The site on this DUF6876 domain-containing protein from Alphaproteobacteria posed a problem of mixed chemistry. Exposed methionine, tryptophan and isoleucine side chains lay among acids, amides and open backbone, so a binder had to cover nonpolar surface without leaving polar groups stranded. The starting design was a helical minibinder of 76 residues. All structures and effects on binding described here were computed, not measured.

Target sequence: MDKTEIGQFKNELAQFNGAERFYRHPMNQQILFTDGVKFFAERAGAFWLLDILATELNEIRKVEEFIVVRLNVTGSKAVLISDDGNDNVLHTKNISLTDAPEGEWKFYMVVADRDANDRVTMTTIMLPSEY

Starting binder sequence: MSIREKIEKEAKEYFGDEFEEFKKEFKKFRKEGNYSQKAYEKVEKLYEKLEDSFDELYAILSNEEIDEFRKLFFKN

Folding the sequences together gives this model.
Amino acid sequence: MDKTEIGQFKNELAQFNGAERFYRHPMNQQILFTDGVKFFAERAGAFWLLDILATELNEIRKVEEFIVVRLNVTGSKAVLISDDGNDNVLHTKNISLTDAPEGEWKFYMVVADRDANDRVTMTTIMLPSEY
Amino acid sequence: MSIREKIEKEAKEYFGDEFEEFKKEFKKFRKEGNYSQKAYEKVEKLYEKLEDSFDELYAILSNEEIDEFRKLFFKN
């Protein structure tokens, strides 16, 4: 994806302003993702990102109401950094090789449901424009 | 029988050898940090063979048992 295509891709992502459909992650049925996140994963070749969020952040999302996820791609390498929205880093992952487009890509993981004992039962991965 | 022992027994019964291969390859994928399309395709193909088995396993476990399964399976 060249620089012009990346700019167009960012504009397309900004058009997602509210989730109409939610998709359940196949390995973790407590993780949902929006139409906008599905669009990102398809166009960026980044379904692996959803797998990492659904697995490595599974325990973290149970105790954090709101998580900011950043995928910072430089060349063919990336850093995945997640924080609580207050500059407290929760998770970092170095990525040695990715096909994802260059740039900074941002997502939220937000509690979507709780049981009668206030335990988190659903968390949604969404674009900031869908929040 | 402990929750862990039940989970391991049920996972082996429903997933068989294909789950052990997936578990090995997914752990390798996560550890190496190579998230190219080619590296991911191998893991994705293994998962596709197991998708119905995840549904079957989750249908017979309690919510607490499913939580323990995720902790055991998703551990780094």
């Amino acid at each position: 994806m060249d620089k012009t295509e990346i700019g167009q891709f960012k504009n397309e992502l900004a058009q997602f302003n509210g989730a109409e459909r939610f998709y359940r992650h196949p390995m973790n049925q407590q993780i949902l993702f929006t139409d906008g996140v599905k669009f990102f994963a398809e166009r960026a070749g980044a379904f692996w990102l959803l797998d990492i969020l659904a697995t490595e952040l599974n325990e973290i999302r149970k105790v954090e109401e709101f998580i900011v996820v950043r995928l910072n791609v430089t060349g063919s390498k990336a850093v995945l950094i997640s924080d609580d929205g207050n500059d407290n880093v929760l998770h970092t992952k170095n990525i040695s090789l990715t096909d994802a487009p260059e740039g900074e890509w941002k997502f939220y993981m937000v509690v979507a449901d709780r049981d009668a004992n206030d335990r988190v039962t659903m968390t949604t991965i969404m674009l900031p424009s869908e929040y | 029988m402990s929750i862990r022992e039940k989970i391991e027994k049920e996972a082996k019964e429903y997933f068989g050898d294909e789950f052990e291969e997936f578990k090995k390859e997914f752990k390798k994928f996560r550890k190496e940090g190579n998230y190219s399309q080619k590296a991911y395709e191998k893991v994705e193909k293994l998962y596709e063979k197991l998708e119905d088995s995840f549904d079957e396993l989750y249908a017979i476990l309690s919510n607490e048992e499913i939580d323990e399964f995720r902790k055991l399976f998703f551990k780094n």

## Variant 1

Replacing phenylalanine 22 with tryptophan, tyrosine 58 with tryptophan and asparagine 76 with glutamine gave a design that ranked worse than the start, which remained the baseline. In binder helix 2, Trp22 still lay against target Met27. In helix 3, Trp58 kept contact with target Gln29 but lost the tyrosine's hydrogen bond to the Met27 backbone, and binder Asp55 lost its bond to Gln29. These losses may have outweighed a new hydrogen bond from the terminal Gln76 to target Glu56.

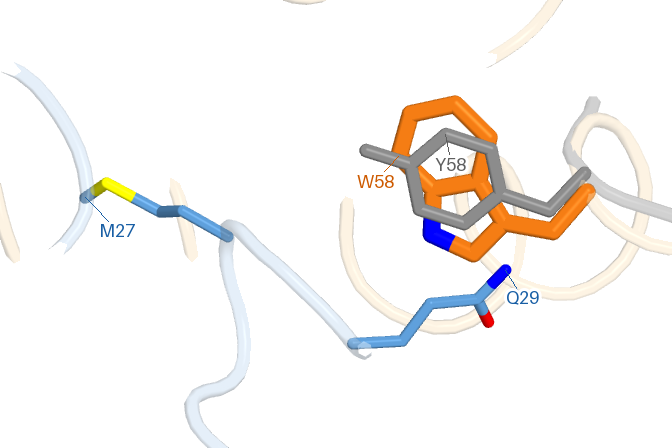
Tyrosine 58 (gray) to tryptophan (orange), with target Met27 and Gln29 in blue. The close-ups each come from a single predicted structure, whose polar contacts are dashed; the text goes by what most predictions agree on, which may be fewer bonds.

## Variant 2

Glutamine 37 to asparagine, tyrosine 47 to glutamine and glutamate 56 to lysine, all in helix 3, together ranked better and became the baseline. Asn37 kept a backbone hydrogen bond to target Asp99 and added packing there. Gln47 stayed against target Pro26 and Met27, trading a hydrogen bond to the Pro26 backbone for one to target Asp51, a natural partner for an amide. Binder Lys56, like the glutamate, made no lasting contact. No single replacement could be credited.

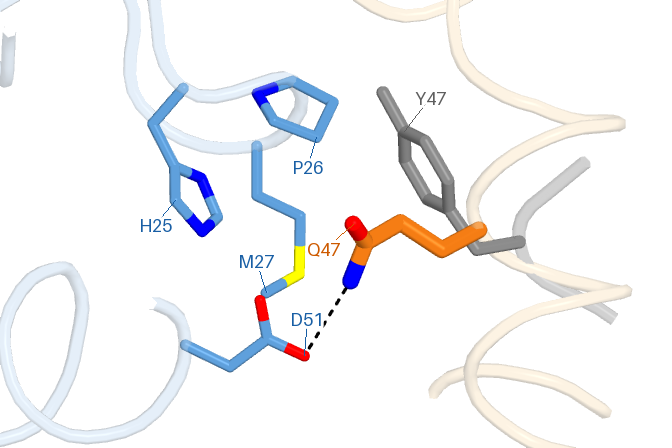
Tyrosine 47 to glutamine, with target Pro26, Met27 and Asp51.

## Variant 3

The ranking stayed about level with glutamine 47 to tyrosine and arginine 70 to glutamine, so neither was kept. This time Tyr47 hydrogen-bonded to target Asp51, as the glutamine had. In helix 4, Gln70 retained bonds to target Asn28 and Gln30, added others to Asn58 and Lys62, and removed a positive charge near target Arg61. The extra bonds may only have repaid lost packing and the cost of shedding water.

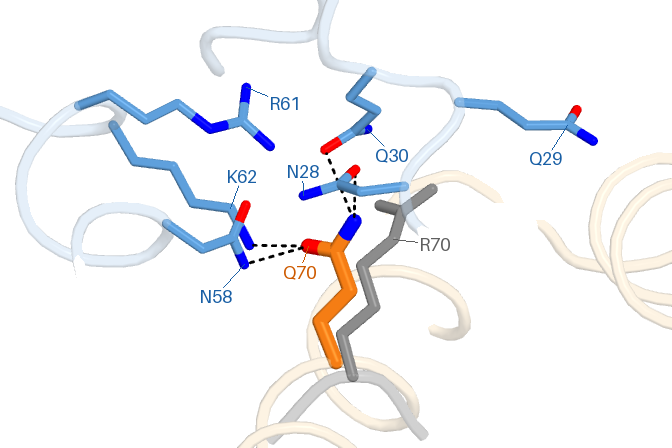
Arginine 70 to glutamine, with target Asn28, Gln30, Asn58, Arg61 and Lys62.

## Variant 4

Arginine 30 to threonine with phenylalanine 74 to histidine ranked far worse and was dropped. In helix 2, Thr30 still touched target Ile52 but no longer reached Glu56. In helix 4, Phe74 had covered target Met27, Asn28, Thr55 and Asn58, whereas the more polar histidine met only Thr55. Reduced coverage at either position could have contributed.

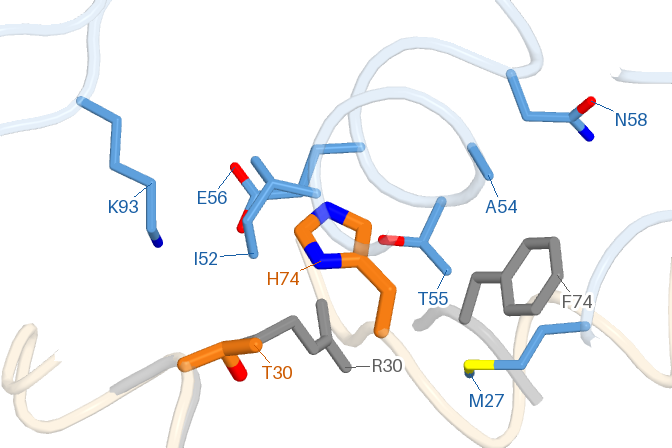
Phenylalanine 74 to histidine and arginine 30 to threonine, with target Met27, Ile52, Thr55 and Glu56.

## Variant 5

With arginine 70 to isoleucine and phenylalanine 74 to leucine, the design ranked better, and both entered the baseline. Ile70 gave up hydrogen bonds to target Asn28 and Gln30 and settled against Asn28, Thr55 and Asn58, much of the surface Phe74 had occupied. Leu74 lay against target Thr55 and Glu56. The two aliphatic side chains probably shared this patch more comfortably. Relief of repulsion from target Arg61 seemed an incomplete explanation, since variant 3 had also removed that charge.

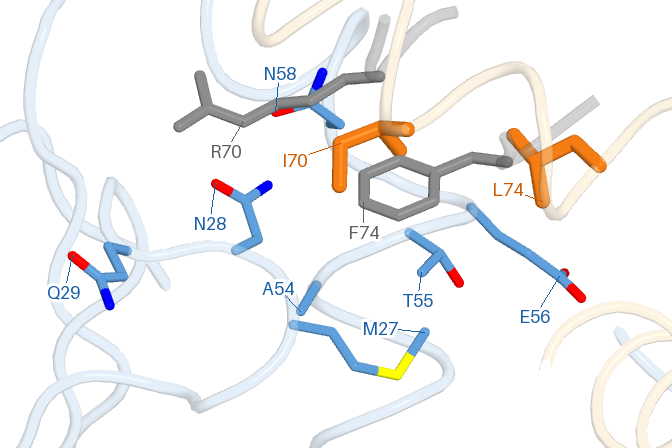
Arginine 70 to isoleucine and phenylalanine 74 to leucine, with target Asn28, Thr55, Glu56 and Asn58.

## Variant 6

Tyrosine 35 to histidine, glutamine 47 to histidine and phenylalanine 54 to glutamine ranked about the same, leaving the baseline in place. In the binder's loop, His35 lost contact with target Ile52 and a hydrogen bond to Lys93, but preserved the backbone bonds to target Trp48 and Leu97. His47 still bonded to target Asp51, while Gln54 in helix 3 kept target Pro26 and released Met27. The surviving bonds may have cushioned the losses.

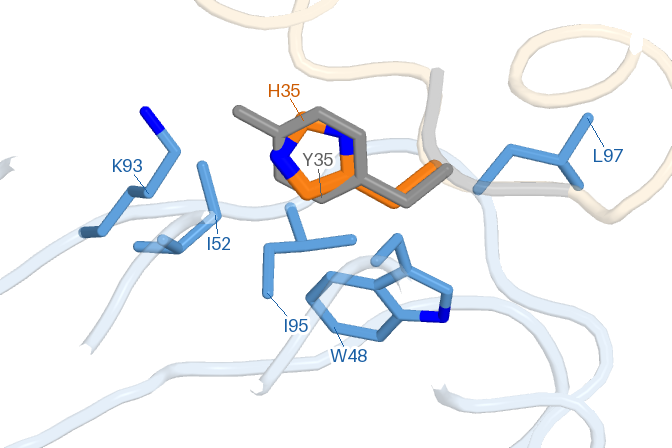
Tyrosine 35 to histidine, with target Trp48, Ile52, Lys93, Ile95 and Leu97.

## Variant 7

On its own, phenylalanine 26 to tyrosine ranked worse and was set aside. This helix 2 ring had rested on target Met27, Asp51 and Thr55. As tyrosine it lost Thr55, and binder Arg30 lost its packing and its salt bridge to target Glu56. The hydroxyl gained no hydrogen bond to the target, suggesting that it disturbed a snug fit without compensation.

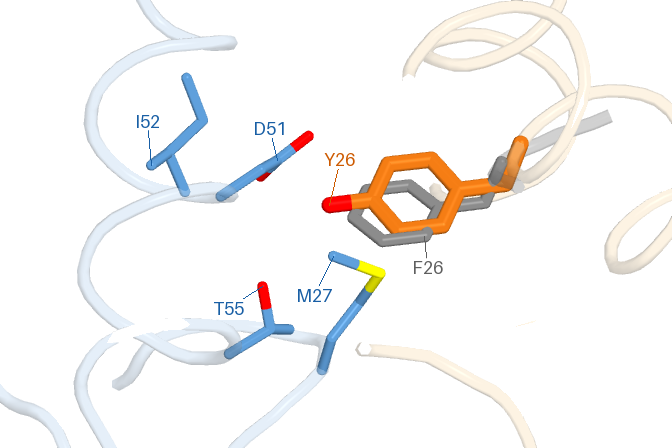
Phenylalanine 26 to tyrosine, with target Met27, Asp51, Ile52 and Thr55.

## Variant 8

Changing aspartate 55 to leucine ranked worse, so the aspartate stayed. From helix 3 it had hydrogen-bonded to target Gln29, whereas leucine found no stable contact. An acid probably suited this polar edge, with the positive charge of target Arg24 nearby.

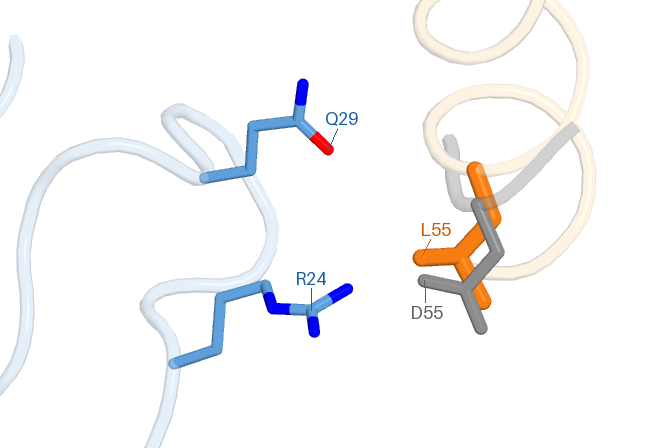
Aspartate 55 to leucine, with target Arg24 and Gln29.

## Variant 9

Arginine 30 to tyrosine plus leucine 74 to glycine ranked level with the baseline and was not carried forward. Tyr30 surrendered the salt bridge to target Glu56, but packed against target Trp48, Asp51 and Ile52 and hydrogen-bonded to Asp51 and the Trp48 backbone. Gly74 left the leucine's contacts with target Thr55 and Glu56 unfilled. A gain at one position may have offset a loss at the other.

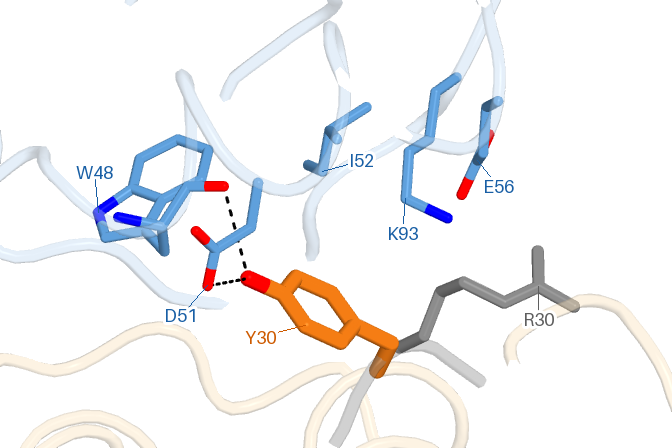
Arginine 30 to tyrosine, with target Trp48, Asp51, Ile52 and Glu56.

## Variant 10

The pairing of phenylalanine 22 to tyrosine and phenylalanine 73 to glycine ranked far worse and was discarded. Both original rings had leaned on target Met27. Tyr22 continued to do so, but Gly73 in helix 4 had no side chain to offer. Uncovering the methionine was a plausible cause, as was glycine's tendency to loosen helices, though the added hydroxyl could not be excluded.

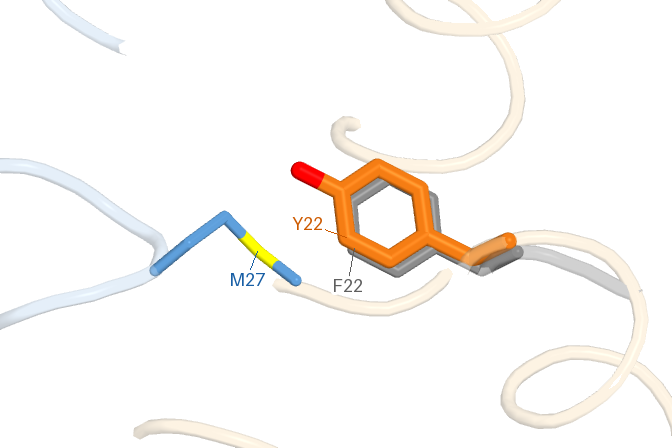
Phenylalanine 22 to tyrosine, with target Met27.

## Variant 11

Phenylalanine 69 to leucine made little difference to the ranking, and the baseline held. The helix 4 ring had only grazed target Met27, and leucine made no persistent contact, so there was apparently little to lose.

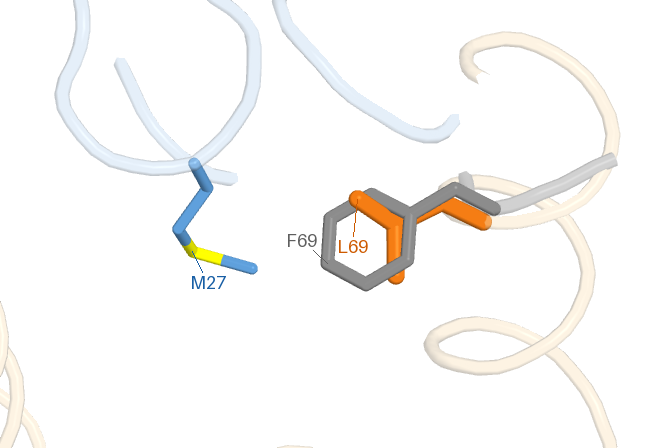
Phenylalanine 69 to leucine, with target Met27.

## Variant 12

The single replacement of tyrosine 58 to glutamine ranked better and became the baseline. Tyrosine had lain along target Met27, Asn28 and Gln29, bonding to the Met27 backbone. Glutamine instead hydrogen-bonded to the backbones of target Pro26 and Gln29, and its own backbone also bonded to Gln29. A flexible amide, able to both donate and accept, seemed well matched to this loop, even though binder Asp55 lost its bond to target Gln29.

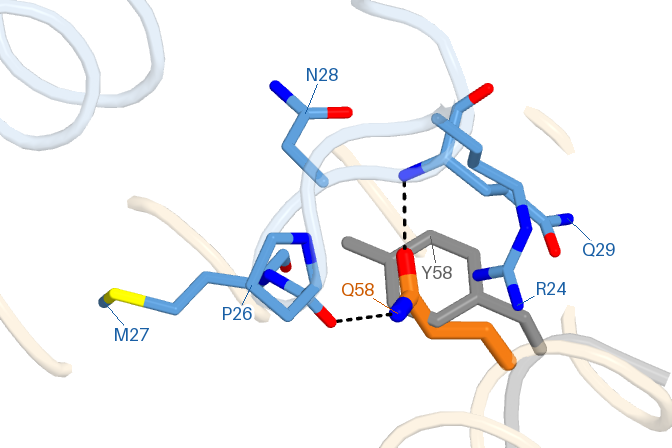
Tyrosine 58 to glutamine, with target Pro26, Met27, Asn28 and Gln29.

## Variant 13

Glutamine 58 to tryptophan, combined with leucine 74 to phenylalanine, ranked far worse, and neither was retained. Trp58 kept the bond to the target's Pro26 backbone but lost those to Gln29, consistent with an indole being unable to replace both functions of an amide. Phe74 touched target Met27 in place of Glu56, and binder Arg30 lost its salt bridge to that glutamate. The two replacements' effects could not be separated.

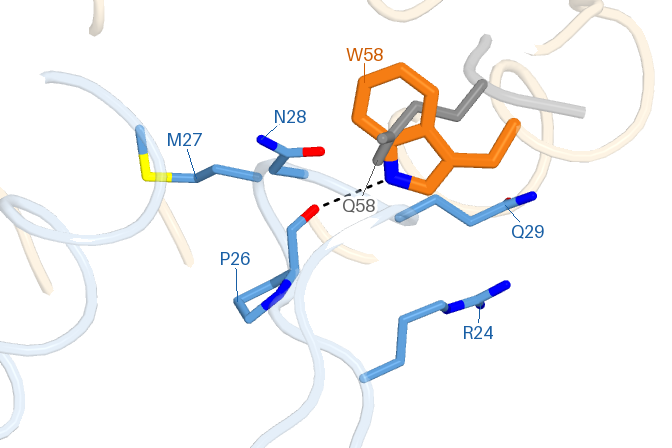
Glutamine 58 to tryptophan, with target Pro26, Met27 and Gln29.

## Variant 14

After phenylalanine 22 to isoleucine, the design ranked about the same, and the baseline was unchanged. Isoleucine no longer held the ring's contact with target Met27. That contact appeared dispensable, perhaps because binder Phe26, Phe54 and Phe73 also surrounded the methionine.

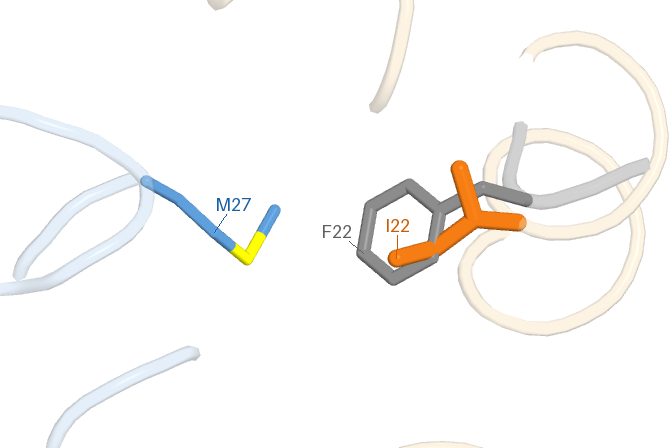
Phenylalanine 22 to isoleucine, with target Met27.

## Variant 15

Glutamine 58 to arginine ranked far worse, so glutamine remained. Arginine hydrogen-bonded to the backbones of target His25 and Pro26, but lost the side-chain bond to the Gln29 backbone and brought its positive charge against target Arg24. With no contacts changing elsewhere, repulsion and a poorer fit to the loop were the likely causes.

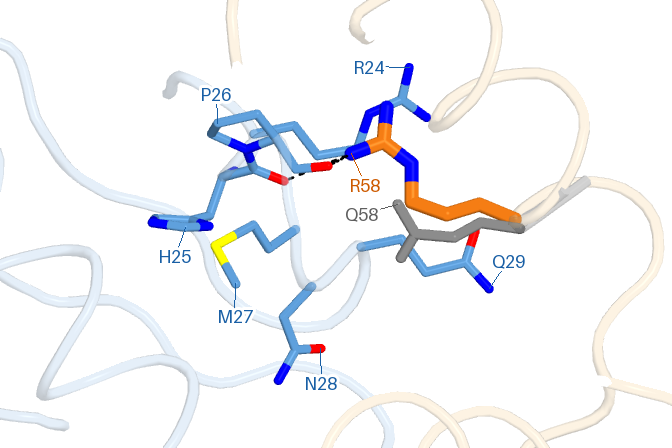
Glutamine 58 to arginine, with target Arg24, His25, Pro26 and Gln29.

## Variant 16

Taken together, tyrosine 40 to methionine, isoleucine 66 to glutamine and phenylalanine 73 to valine ranked far worse and were dropped. Tyr40 in helix 3 had packed against target Phe47, Trp48 and Asp51 and hydrogen-bonded to the acid, but methionine kept only Trp48. Val73 scarcely reached target Met27. In helix 4, Gln66 lost contact with target Gln30 and gained a bond to the Met27 backbone. Removing the two aromatic rings probably outweighed that gain.

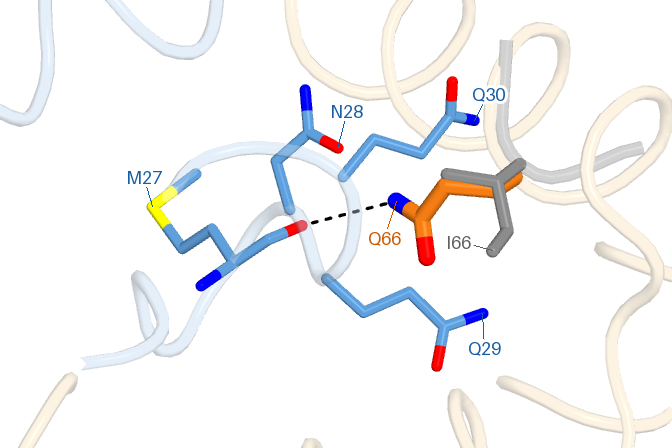
Isoleucine 66 to glutamine, with target Met27, Gln29 and Gln30.

## Variant 17

Arginine 30 to phenylalanine with isoleucine 66 to lysine ranked on a par with the baseline and was not adopted. Phe30 kept contact with target Ile52, losing both the salt bridge to target Glu56 and the like-charge approach to Lys93, changes that may have cancelled. Lys66 touched target Gln30 but no longer Gln29. Binder Gln58 also lost some contacts, and the structure did not explain why this cost so little.

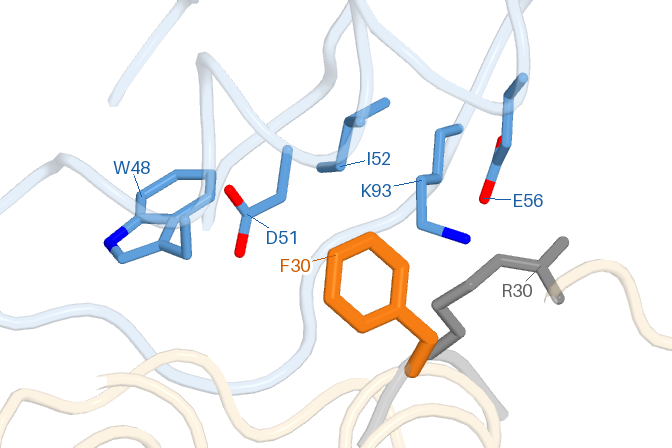
Arginine 30 to phenylalanine, with target Ile52, Glu56 and Lys93.

## The final design

The best design was variant 12, which ranked far better than the start and had a confidently predicted interface. It carried Asn37, Gln47 and Lys56 from variant 2, Ile70 and Leu74 from variant 5, and Gln58.

Final binder sequence: MSIREKIEKEAKEYFGDEFEEFKKEFKKFRKEGNYSNKAYEKVEKLQEKLEDSFDKLQAILSNEEIDEFIKLFLKN

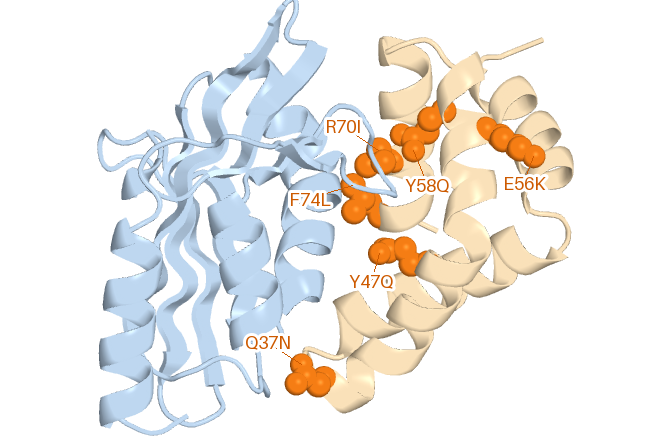
The final complex, with the target in pale blue, the binder in pale orange and side chains that differ from the start as orange spheres.

## What the predictions favored

Along the target loop from Arg24 to Gln30, the predictions favored a neutral amide at binder position 58 to pair with exposed backbone, and aspartate over leucine at 55, which ended in a salt bridge with target Arg24. Over target Met27 and Thr55, they preferred phenylalanine to tyrosine at binder position 26. Single replacements supported all three preferences.

Combined replacements pointed less directly to binder Phe73 on target Met27, binder Tyr40 on target Trp48 and Asp51, and the aliphatic pair of binder Ile70 and Leu74 around target Thr55. Position 47 accommodated several side chains able to hydrogen-bond to target Asp51. The binder loop from Gly33 to Ser36 supplied backbone bonds to target Ser96 and Leu97, though their worth was never isolated. Binder positions 22 and 69 tolerated aliphatic side chains, and 30 accepted aromatic ones alongside other changes.

The predictions argued against a positive charge at binder position 58, a hydroxyl at 26 and leucine at 55. With less certainty, they also disfavored tryptophan at 58, threonine at 30 paired with histidine at 74, and loss of the rings at 40 and 73.